# Nanobody variants against a secreted protein

Target, a secreted protein: MTARHSARCVEEAEEVVKELRAALEKAGITLPTLRIDPASLAREAPCPLVELGRCSVETARRLAAVLR

Starting nanobody, numbered sequentially along the chain: EVQLVESGGGLVQPGGSLRLSCAASGRTDGIFEMAWYRQAPGKGRELVAGIDDDGSTYYADSVKGRFTISRDNAKNTLYLQMNSLRPEDTAVYYCVAEKAASEGAPGEEDAGTRYWGQGTLVTVSS

All structures and effects here are computed from predicted binding interfaces rather than measured.

## D52->E and E103->Q

The starting nanobody is the first template, the best design so far. Its CDR2 residue D52 forms a salt bridge with target R35. In CDR3, E103 lies against target P32, C55 and S56 and hydrogen-bonds to S56 and T59.

Lengthening one acid and neutralizing the other is expected to reduce affinity. No reliable binding pose emerges, so neither change can be singled out.

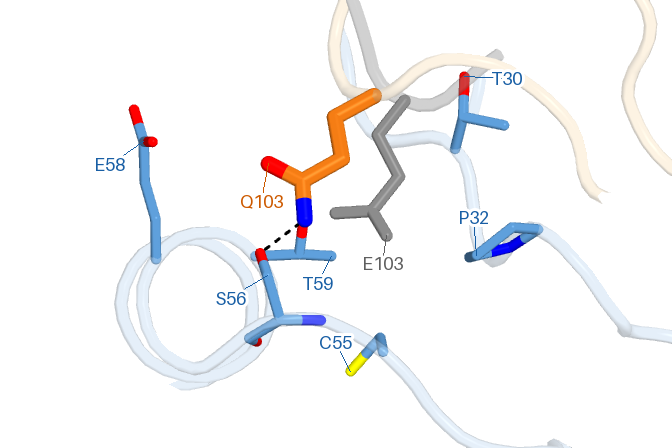
E103->Q, with the old side chain gray, the new one orange and target residues, including P32, S56 and T59, blue. These views use one predicted model apiece and draw its polar contacts as dashes; the text follows the consensus of the predictions, so the two can differ.

## F32->K and G107->Y

F32 in CDR1 rests on target T33 and R35, while G107 in CDR3 grazes target E25. Predicted affinity falls, and the pose is uncertain. Lysine may be repelled by target R35, or tyrosine may crowd the loop.

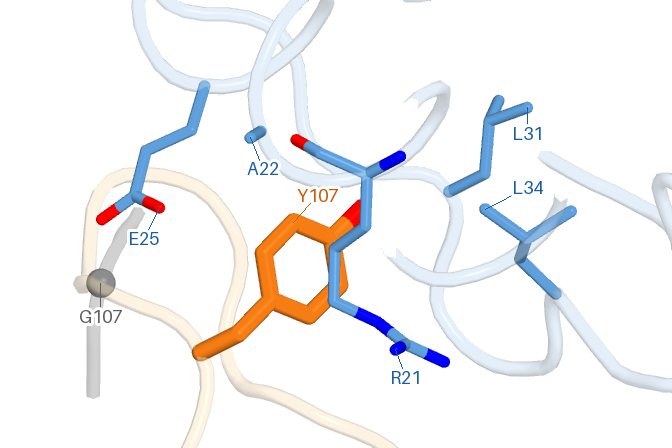
G107->Y laid onto the template's pose, near target R21 and E25.

## Y58->V and A101->V

Y58 in CDR2 contacts target P38, and A101 in CDR3 sits against target P32, their backbones hydrogen-bonded. The two valines are expected to reduce affinity. The candidate cannot be placed reliably, perhaps through lost aromatic packing or crowding of that backbone bond.

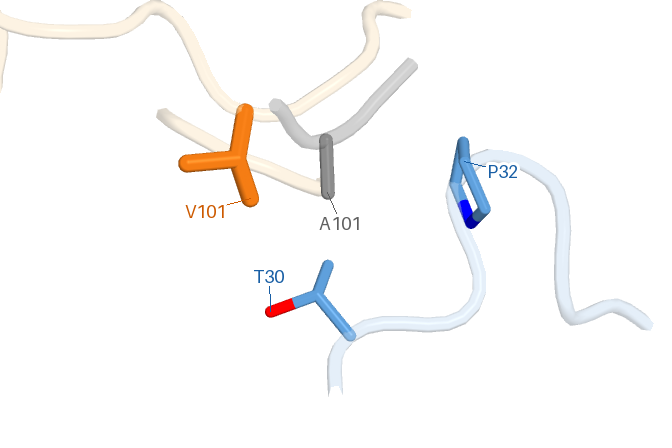
A101->V laid onto the template's pose, beside target T30 and P32.

## D110->A

D110 in CDR3 has no consistent target contact. Alanine leaves predicted affinity essentially unchanged, so the template stays. A110 touches target R21 and makes a backbone hydrogen bond to it, while binder D53 and E98 gain salt bridges with target R54 and R35, respectively. Extra contacts need not improve a design.

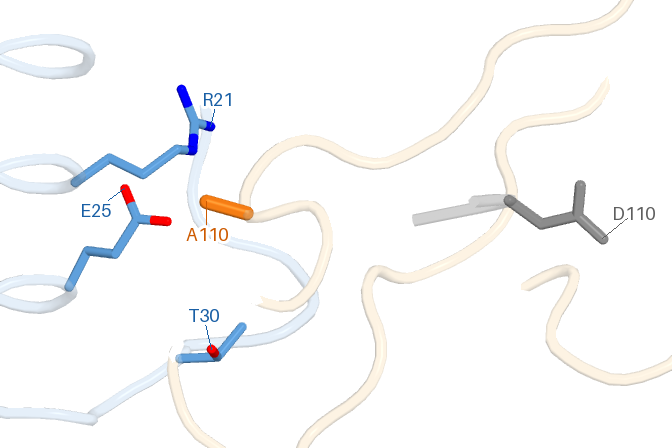
D110->A near target R21 and E25, with the old binder laid onto the new pose.

## A101->P

This change alters the alanine whose backbone pairs with target P32. Affinity is expected to drop, and no dependable pose is found. Proline lacks an amide hydrogen and restricts the backbone, either of which could disrupt the pairing.

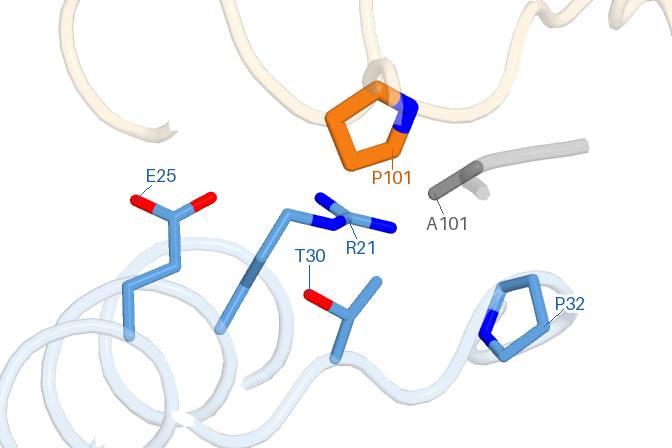
A101->P near target T30 and P32.

## F32->E and S102->T

F32 lies on target T33 and R35, and S102 in CDR3 brushes target T30. Together the changes reduce predicted affinity and leave the pose unresolved. An acid might complement target R35, but perhaps cannot replace the ring's broad surface.

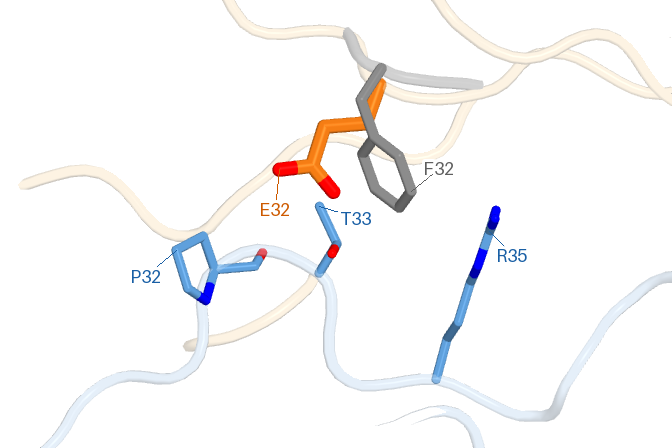
F32->E laid onto the template's pose, by target T33 and R35.

## F32->N and D52->P

Both original residues engage target R35, F32 by packing and D52 by charge. This candidate is expected to lose affinity and has no reliable pose. Every replacement of F32 tried so far fares badly, suggesting that the ring matters, although each comes with a second change.

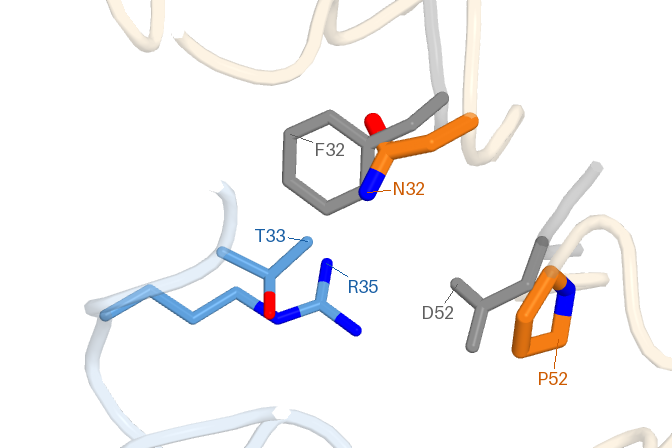
F32->N and D52->P beside target T33 and R35.

## G112->P

G112 in CDR3 only skims target R21. Proline is expected to enhance affinity greatly, and this candidate becomes the template.

P112 settles against target T33. Binder D53 and E98 gain salt bridges with target R54 and R35, and D110 contacts target R21. Binder D52 loses its bridge, and framework D61 loses a backbone hydrogen bond with target A42. The same new bridges appear with D110->A without benefit, so proline's packing and stiffening of the loop are likelier explanations.

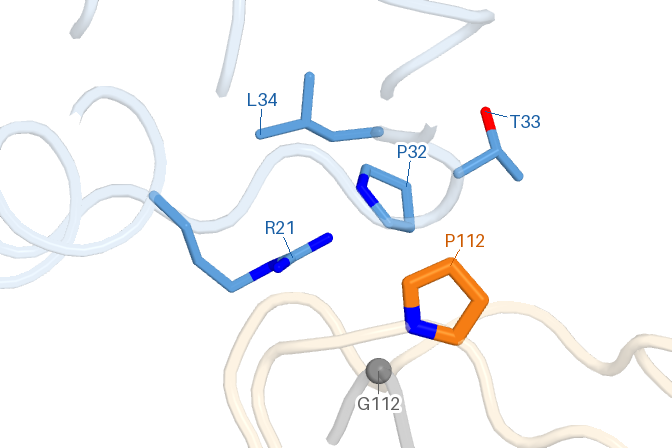
G112->P with target R21, P32, T33 and L34.

## E33->Q and Y58->W

E33 in CDR1 lies against target R35 and forms a salt bridge with it, while Y58 now covers target P38 and A39. Predicted affinity falls sharply, with no trustworthy pose. Both the lost charge and the larger ring could contribute.

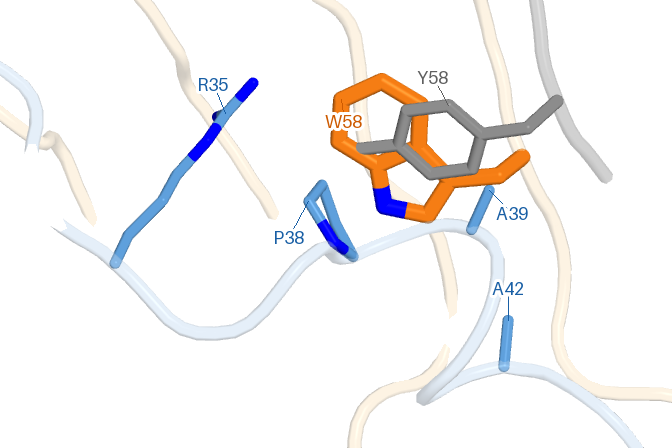
Y58->W near target R35, P38 and A39.

## Y58->W

Here only the tyrosine over target P38 and A39 changes. Tryptophan is expected to reduce affinity. It keeps both contacts, but binder D53 loses its bridge to target R54, possibly because the bulkier ring shifts CDR2. The milder loss suggests that E33->Q adds its own harm in the previous candidate.

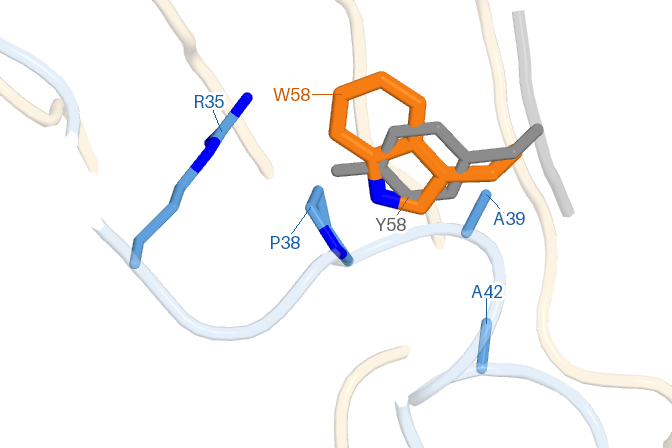
Y58->W beside target P38, A39 and A42.

## Y58->Q

A flexible amide replaces the ring on target P38 and A39. A large reduction in affinity is predicted, and the pose becomes uncertain. Glutamine probably offers too little flat, nonpolar surface for this patch.

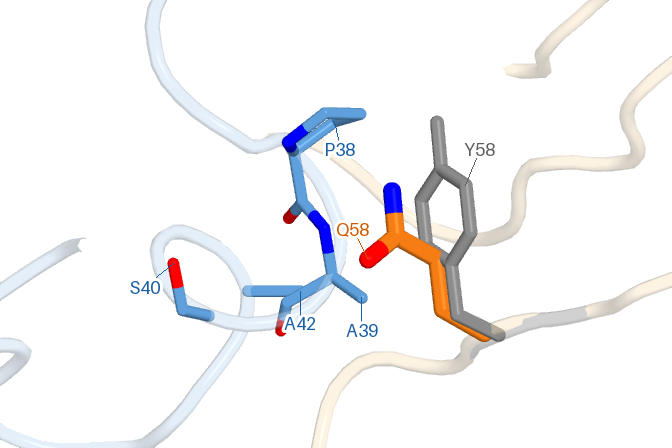
Y58->Q laid onto the template's pose, near target P38 and A39.

## E33->D and P106->T

E33 pairs with target R35, whereas P106 in CDR3 has no stable target contact. The changes are expected to enhance affinity, and both enter the template.

D33 keeps the packing and salt bridge, T106 stays unengaged, and binder A105 gains a backbone hydrogen bond to target T30. The shorter acid may hold the arginine better, or removing proline may let CDR3 adjust.

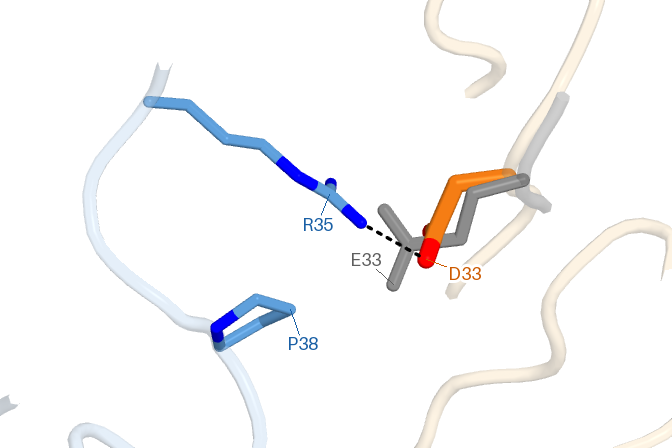
E33->D with target R35 and P38.

## D53->P and S102->T

In this template, D53 in CDR2 only grazes target R54, as S102 does target T30. Modelled affinity declines. P53 has no lasting contact and T102 remains marginal. These small differences explain little, though proline may strain CDR2.

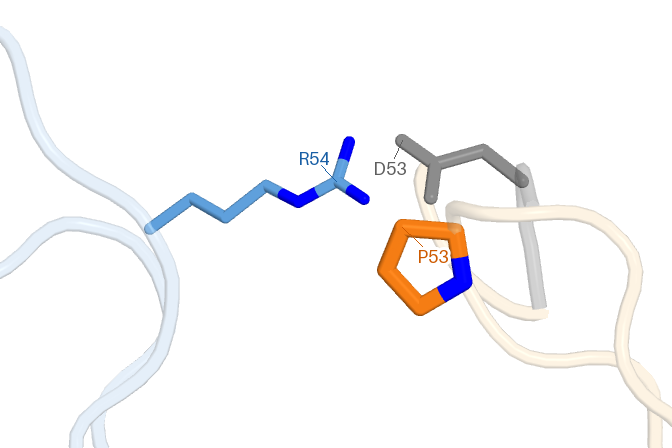
D53->P near target R54.

## D110->A on the current template

D110 now touches target R21, makes a backbone hydrogen bond to it and sits near the like-charged target E25. No appreciable change in affinity is expected, and the template keeps D110.

A110 preserves both contacts with target R21, suggesting that they need no acid. CDR3 gains contacts with target E25, T30 and L34 but loses one with C55.

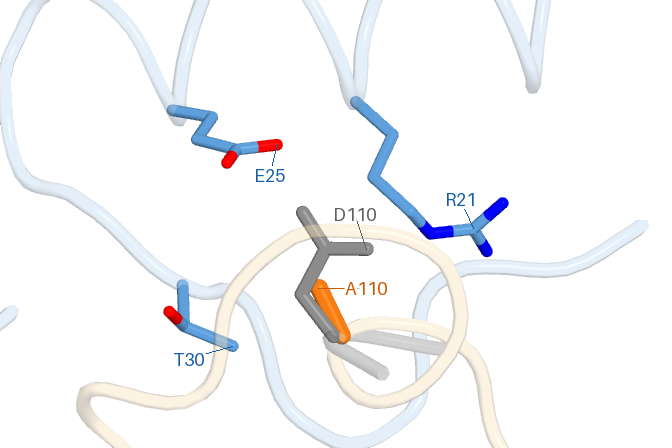
D110->A with target R21, E25 and T30.

## D33->E and A111->F

D33 packs and pairs with target R35, and A111 in CDR3 rests on target R21. This combination is expected to reduce affinity severely. E33 retains the salt bridge without the packing, and F111 still contacts target R21. Restoring the longer acid may cost something, and phenylalanine may be too bulky, but their effects are not separated.

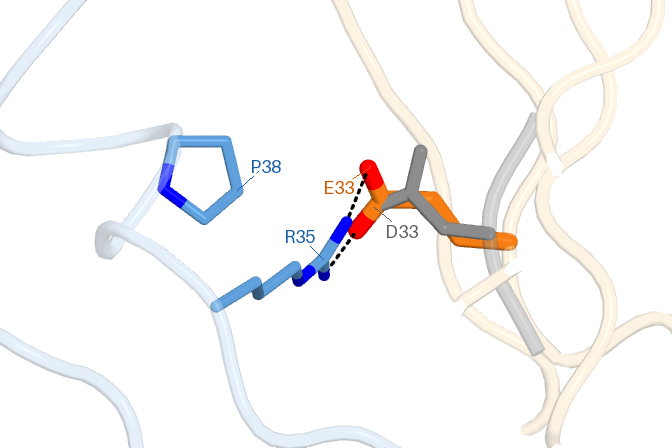
D33->E beside target R35 and P38.

## Y58->L

Leucine replaces the ring spanning target P38 and A39. Predicted affinity drops steeply. L58 reaches only target A39, and binder D61 loses its hydrogen bond to the backbone of target E44. Hydrophobicity alone seems insufficient, and tyrosine's size and shape probably matter.

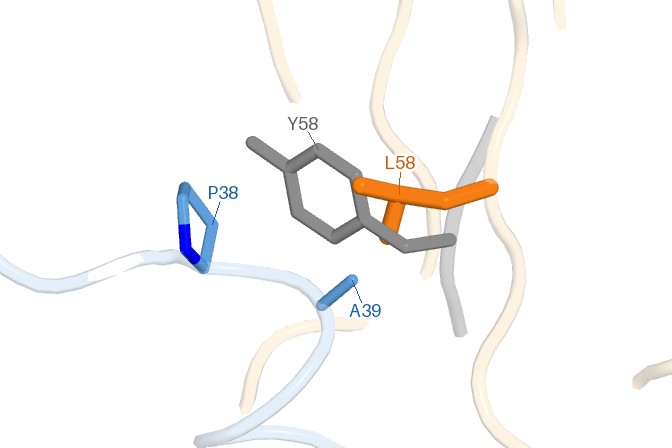
Y58->L with target P38 and A39.

## D54->N and S102->R

Binder D54 in CDR2 forms a salt bridge with target R54, while S102 lightly touches target T30. Expected affinity holds about level, and neither change is kept. Both new residues make only glancing contacts, and binder E103 leaves target C55. This particular bridge appears dispensable, unless the added arginine compensates.

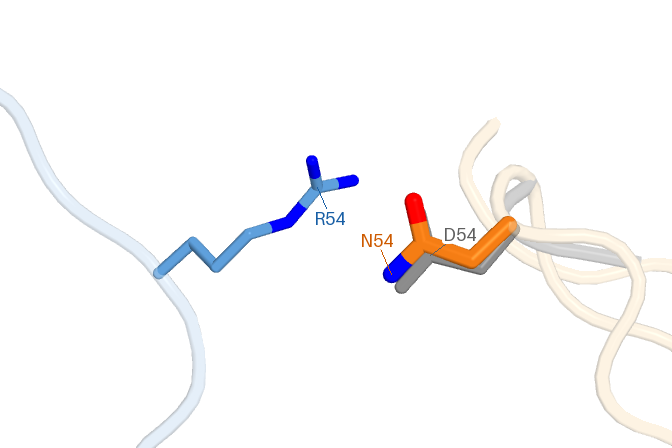
Binder D54->N beside target R54.

## D52->R and G104->N

Neither D52 in CDR2 nor G104 in CDR3 has a persistent target contact in this template. The pair is expected to enhance affinity, and both changes are kept.

R52 forms salt bridges with target D37 and E51, despite approaching the positive R35. N104 remains unengaged. The long arginine reaching two acids is the plausible reason, although no candidate tests it alone.

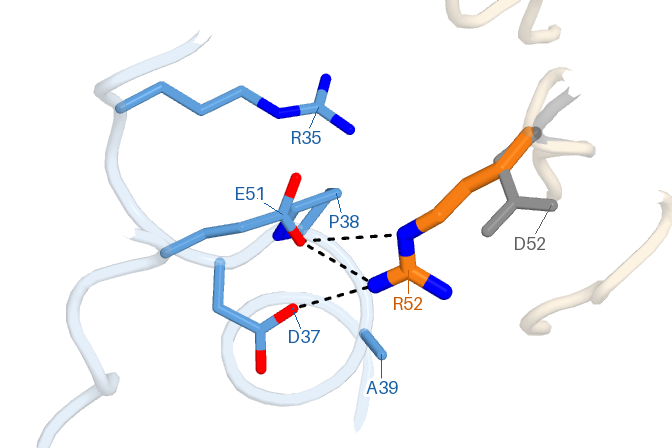
D52->R among target R35, D37 and E51.

## The resulting design

The best design carries E33->D, D52->R, G104->N, P106->T and G112->P, which together are expected to enhance affinity greatly over the start. Its interface is predicted with confidence.

Final sequence: EVQLVESGGGLVQPGGSLRLSCAASGRTDGIFDMAWYRQAPGKGRELVAGIRDDGSTYYADSVKGRFTISRDNAKNTLYLQMNSLRPEDTAVYYCVAEKAASENATGEEDAPTRYWGQGTLVTVSS

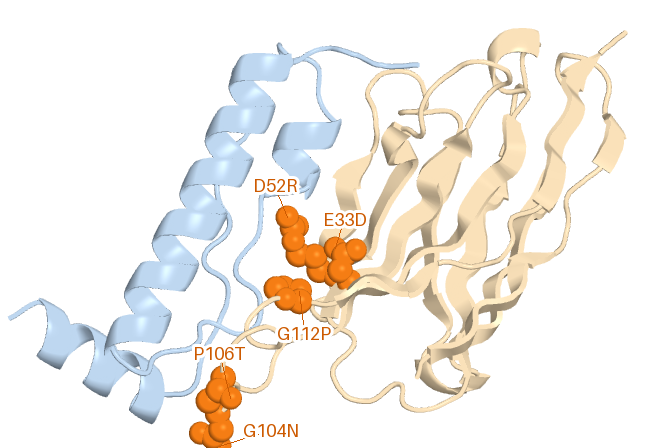
The whole complex, with the target pale blue, the binder pale orange and side chains that differ from the start as orange spheres.

## What the target wants from a binder

Around target R35, the predictions favor a ring at binder position 32 and acids at 33 and 98. Nearby, they favor a design with arginine at 52, facing target D37 and E51. Target P38 and A39 are best matched by tyrosine at binder position 58.

In CDR3, proline at 112, against target T33, gives the clearest single improvement. Small A100 and A101 fit against target P32, while E103 supplies hydrogen bonds to target S56 and T59. Binder position 110 accepts either aspartate or alanine.

The predictions argue against tryptophan, leucine or glutamine at binder position 58, proline at 101 and neutralizing the acid at 33. Less certainly, since these changes come paired with others, they also discourage replacing F32 or E103, enlarging A101 or A111, and placing proline at 52 or 53.